# An antibody against riboflavin synthase

Our target is a bacterial riboflavin synthase, the enzyme that completes the synthesis of vitamin B2. The site spans strands, loops and a helical stretch, and mixes acidic, basic and uncharged side chains.

Here is the target: MFTGIIEEKGKIVSISRAKIQKITIRSDLEVQKGDSIAIQGICFTITEMAKSGFTVDVMRQTRGVTTLNQWRVGDYVNLERSLRISDRLGGHIMLGHVDEAGKLVRIKSNEYFFRMKSGNRPYVVPKGSVGINGVSLTIASIANTVFSVSLIPHTLNNTTLGLLRTGVLVNIEYDYLVKVLRKL

And here is our starting antibody Fv: VH: EVQLVESGGGLVQPGGSLRLSCAASGFTVISYYIHWVRQAPGKGLEWVARIELSRGFTRYADSVKGRFTISADTSKNTAYLQMNSLRAEDTAVYYCARGGEPEKGAENVFFYWGQGTLVTVSS VL: DIQMTQSPSSLSASVGDRVTITCRASQDDIELYPNQLAWYQQKPGKAPKLLIYWAYILESGVPSRFSGSGSGTDFTLTISSLQPEDFATYYCQQYRRRPLTFGQGTKVEIK

Every structure and outcome we discuss is computed, and none has been measured. Numbering runs sequentially along each chain. I label antibody residues heavy or light; all others are the target's. We compare each mutant with the baseline, the best design so far.

1. We begin with heavy R59Y and E103D. Heavy Arg59 forms a salt bridge with Glu30, as heavy Glu103 does with Arg88. Once these mutations are made, the antibody is predicted to grip far more loosely. No reliable pose emerges, so lost charge and shortened reach are only suspects.

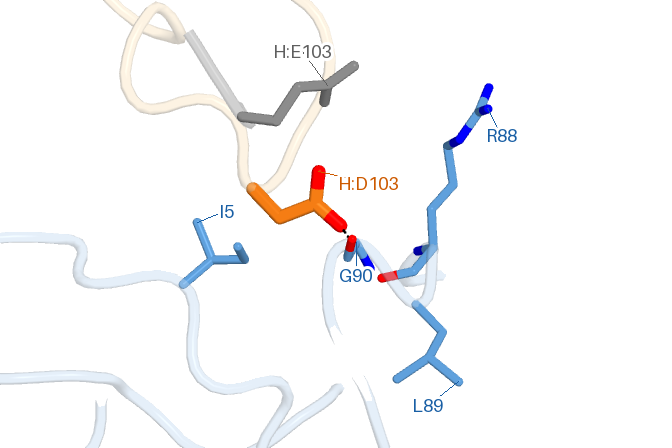
Heavy E103D near target Ile5 and Arg88, with the old side chain gray, the new one orange and target residues blue. Dashes in these pictures mark polar contacts in a single prediction; a bond that most other predictions lack is treated as absent in the text.

2. Now take heavy I30Y, E52L and R59K with light R98Q. Heavy Ile30 rests against Ser86, heavy Glu52 pairs with Arg81, and both arginines pair with Glu30, light Arg98 also holding Asp28. Following these mutations, the modelled complex is far less stable. Removing complementary charges may be responsible.

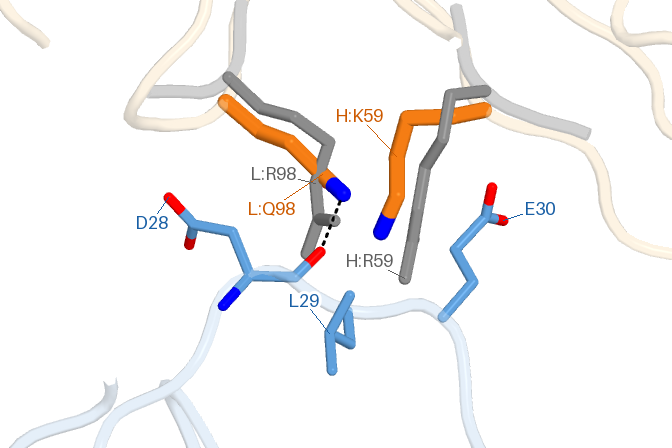
Light R98Q and heavy R59K beside target Asp28, Leu29 and Glu30.

3. Next come heavy R55S and light D29Y and L32V. Heavy Arg55 bridges to Asp87 and hydrogen-bonds to the Ser82 backbone. Light Leu32 lies against Lys9 and Tyr76, while light Asp29 has no steady partner. Predicted affinity is severely compromised. Serine probably cannot replace arginine's reach and charge, though we cannot separate the mutations.

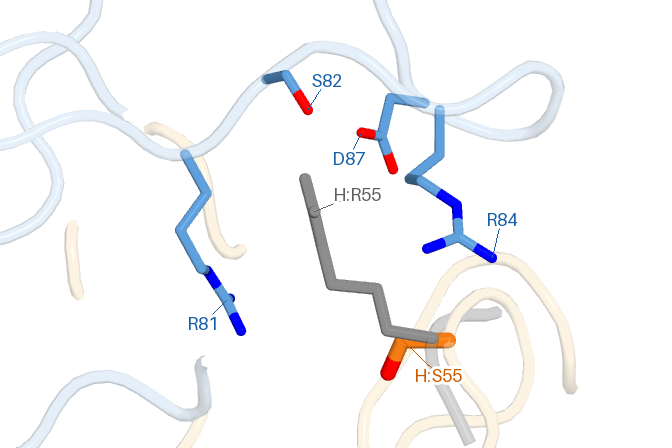
Heavy R55S, laid onto the earlier pose, with target Arg81, Ser82, Arg84 and Asp87.

4. Heavy R50Y and light R97I change arginines paired with Glu30 and Asp28, respectively. The computed grip loosens greatly. Presumably this acidic patch prefers positive partners to uncharged bulk.

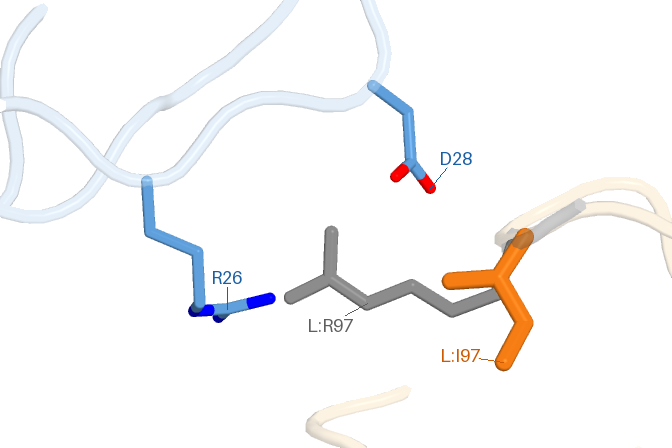
Light R97I near target Arg26 and Asp28.

5. Consider heavy P102R and K104Y with light E31L and L32F. Heavy Pro102 has no steady contact, heavy Lys104 grazes His154, light Glu31 grazes Tyr76, and light Leu32 meets Lys9 and Tyr76. This mutant is expected to bind more avidly, and becomes our baseline. Heavy Arg102 bridges to Glu7 and Asp87. Heavy Tyr104 bonds backbone to backbone with Ile6 and nestles against His154, Asn158 and Thr159. Both new light residues lean on Tyr76. The added charge pairing and packing plausibly share the credit.

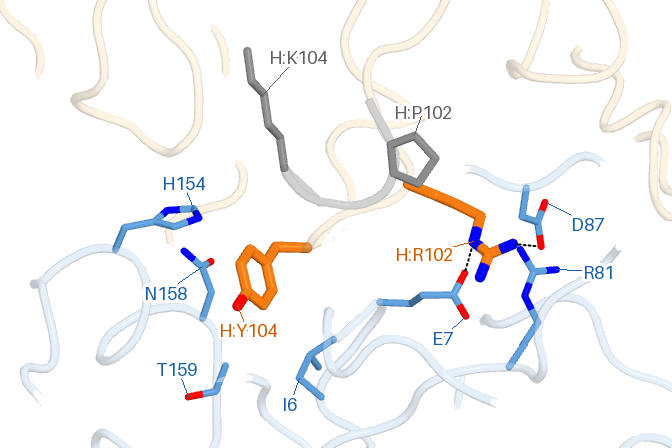
Heavy K104Y and P102R near target Ile6, Glu7, Asp87 and His154, with the old binder laid onto the new pose.

6. We turn to heavy I30Q, R50Y and Y104N with light Y56I. Heavy Arg50 pairs with Glu30 and heavy Tyr104 sits between Ile6 and His154; heavy Ile30 merely brushes Ser86, and light Tyr56 the helix around His154. With these mutations made, the predicted hold is much looser. Heavy R50Y has now appeared in two setbacks, although losing the ring of heavy Tyr104 could also matter.

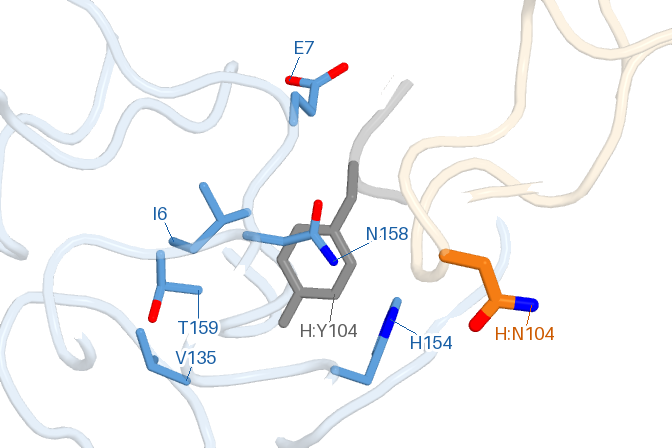
Heavy Y104N, laid onto the earlier pose, among target Ile6, His154, Asn158 and Thr159.

7. Here we have heavy R55Q, R59N and E103W. The arginines pair with Asp87 and Glu30, and heavy Glu103 now rests on Ile5. After these changes, the computed complex is much less stable. Neutral amides cannot form salt bridges, and tryptophan may crowd the site, but we have no trustworthy structure to check.

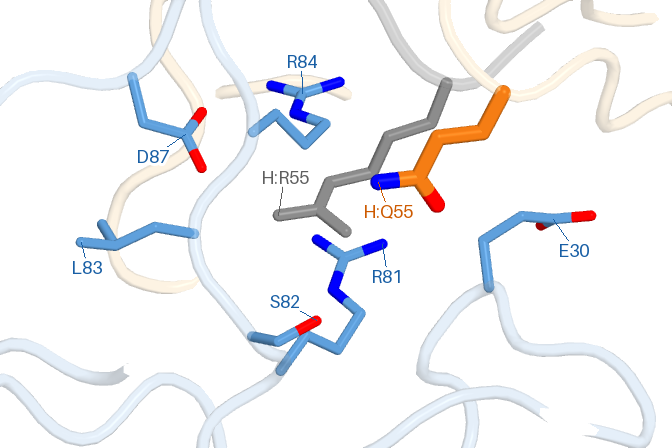
Heavy R55Q beside target Arg81, Ser82, Arg84 and Asp87.

8. Heavy R50K, F57R and Y104I alter, respectively, a bridge to Glu30, a ring against Glu30 and Val31, and the ring between Ile6 and His154. Expected affinity is badly compromised. Adding positive charge near Glu30 apparently does not suffice; side-chain shape may count too.

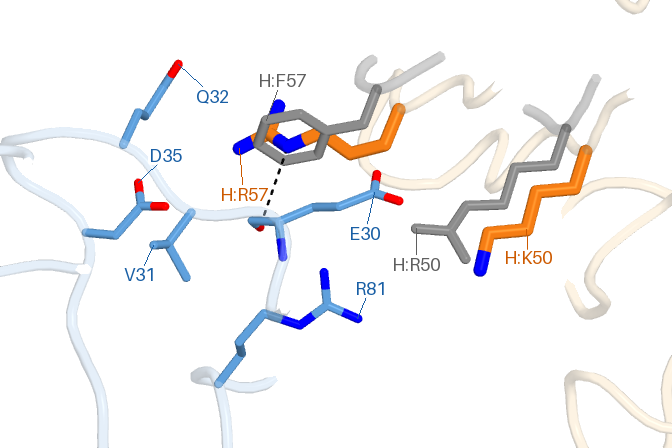
Heavy F57R and R50K near target Glu30, Val31 and Gln32.

9. Now try heavy E52D, R59K, R102K and G105R. The first three positions pair with Arg81, Glu30, and Glu7 plus Asp87; heavy Gly105 skims Glu7. The modelled grip loosens. Heavy Arg105 gains hydrogen bonds to the Ile6 and Asn158 backbones, but of those salt bridges only the one to Asp87 survives, and heavy Tyr104 loses its bond to Ile6. Keeping a charge, it seems, need not keep its reach or geometry.

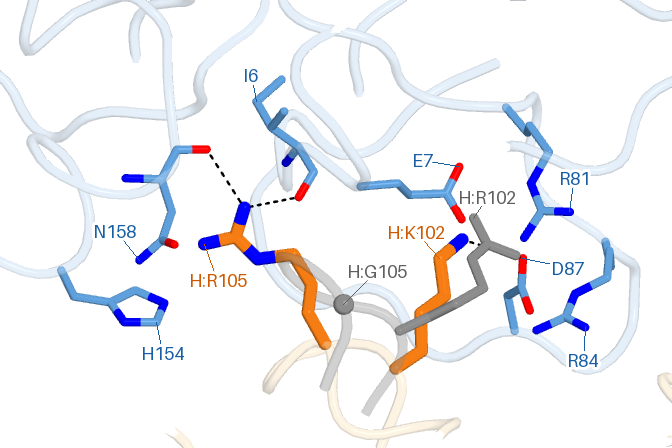
Heavy R102K and G105R with target Ile6, Glu7, Asp87 and Asn158.

10. Next are heavy S54A and Y104M with light F32G. Heavy Ser54 grazes the loop around Ser86, heavy Tyr104 spans Ile6 and the helix, and light Phe32 meets Tyr76. This mutant is predicted to bind about as well as the baseline, which we keep. Heavy Met104 makes backbone bonds with Ile6 and Glu7 and lies against Ile6, Glu8, Lys9 and Asn158. The light Gly32 backbone bonds to Lys9. These contacts may offset the missing rings.

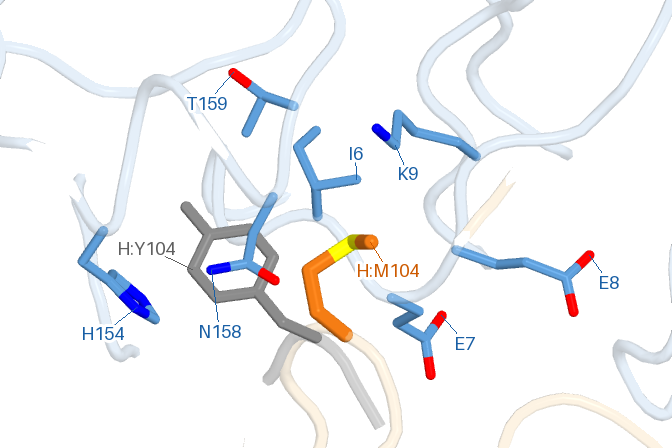
Heavy Y104M among target Ile6, Glu7, Glu8, Lys9 and Asn158.

11. Heavy F57Q and E101Q replace the ring against Glu30 and Val31 and an acid paired with Arg88. Once both are made, we expect a far looser grip. The mutant finds no dependable pose; lost packing, lost charge or both could explain that.

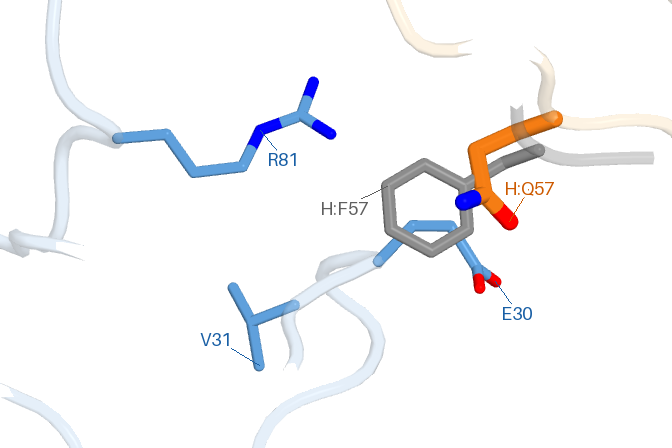
Heavy F57Q near target Glu30, Val31 and Arg81.

12. Take heavy Y33D and E101D. Heavy Tyr33 hydrogen-bonds to Arg81, and heavy Glu101 pairs with Arg88. Following these mutations, the predicted complex is more stable, so we carry both forward. Heavy Asp101 keeps the bridge, heavy Asp33 has no steady partner, and heavy Arg50 gains packing against Glu30. Yet other contacts disappear, including heavy Arg102's bridge to Asp87. The contacts do not really explain this gain.

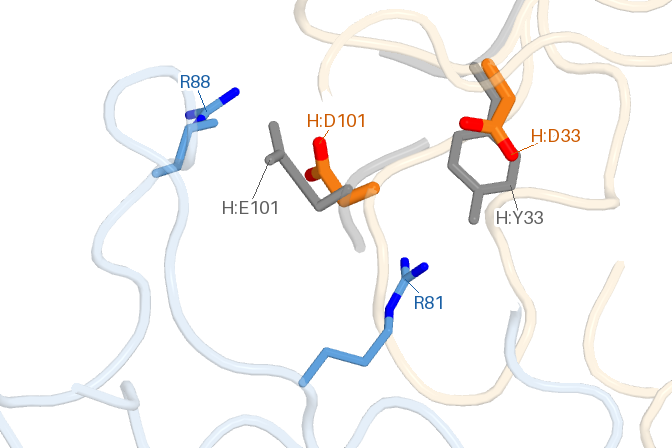
Heavy E101D and Y33D with target Arg81 and Arg88.

13. Now we combine heavy Y104I and light F32N. Heavy Tyr104 still spans Ile6 and the helix, while light Phe32 touches Tyr76 and bonds through its backbone to Lys9. Computed affinity is sharply compromised. Since methionine and glycine are tolerated together here, ring loss alone is an unlikely cause. Perhaps branched isoleucine fits poorly, or asparagine disturbs its loop.

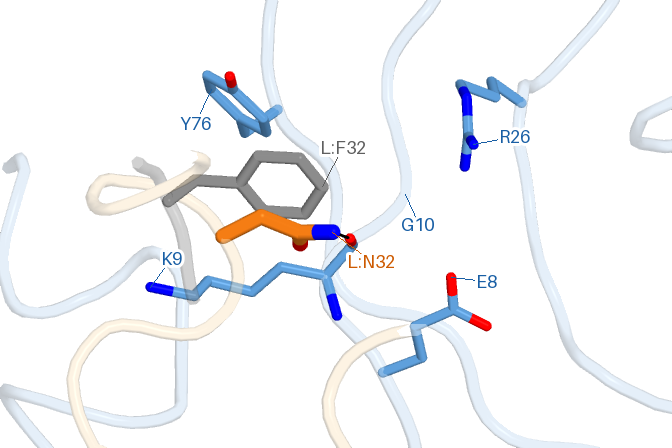
Light F32N near target Lys9, Gly10, Arg26 and Tyr76.

14. Consider heavy E107Y with light F32W and Y33H. Heavy Glu107 has no steady contact, light Phe32 meets Lys9 and Tyr76, and light Tyr33 lies against Glu8 and Lys9. The predicted grip tightens, and we keep all three. Heavy Tyr107 and light His33 hydrogen-bond to Glu8. Light Trp32 retains the Lys9 bond and spreads across Gly10, Lys11, Arg26 and Tyr76. Broader packing and removing an acid near an acidic strand may both help.

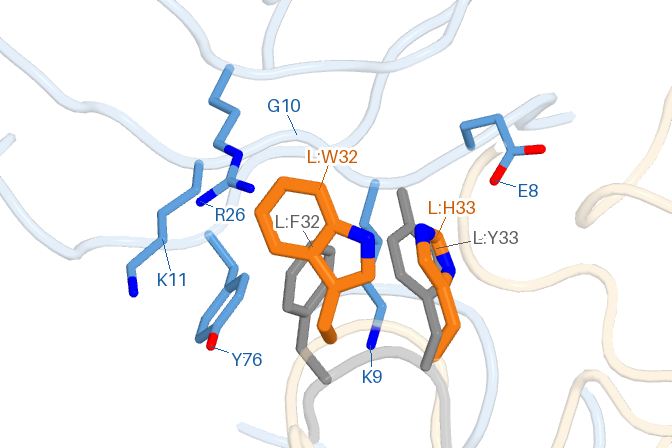
Light F32W and Y33H with target Glu8, Lys9, Lys11, Arg26 and Tyr76.

Our best design, then, combines the mutations of mutants 5, 12 and 14, and is predicted to bind far better than the start: VH: EVQLVESGGGLVQPGGSLRLSCAASGFTVISYDIHWVRQAPGKGLEWVARIELSRGFTRYADSVKGRFTISADTSKNTAYLQMNSLRAEDTAVYYCARGGDREYGAYNVFFYWGQGTLVTVSS VL: DIQMTQSPSSLSASVGDRVTITCRASQDDILWHPNQLAWYQQKPGKAPKLLIYWAYILESGVPSRFSGSGSGTDFTLTISSLQPEDFATYYCQQYRRRPLTFGQGTKVEIK

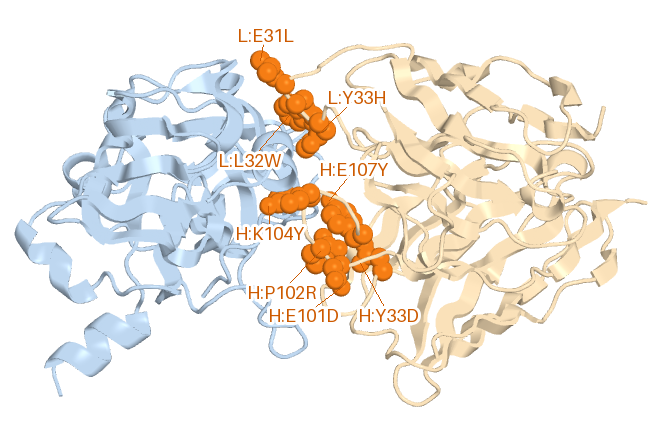
The whole final complex, target pale blue and antibody pale orange, with side chains that differ from the start as orange spheres.

So what does this target want? Mutations always came in groups, so individual roles remain inferences. The predictions favor long, complementary charges: arginines at heavy 50 and 59 and light 98 around Glu30, at heavy 55 for Asp87 and at heavy 102 for Glu7, with glutamate at heavy 52 for Arg81. Either acid appears acceptable at heavy 101.

They also favor aromatic packing: heavy Phe57 against Val31, light Trp32 against Tyr76, and heavy Tyr104 between Ile6 and the helix, where methionine may also serve. Hydrogen-bonding rings at heavy 107 and light 33 suit Glu8. What they discourage is neutralizing or shortening the partners of Glu30, doing the same to heavy Glu52 or Arg55, making heavy 57 polar, and placing isoleucine or asparagine at heavy 104.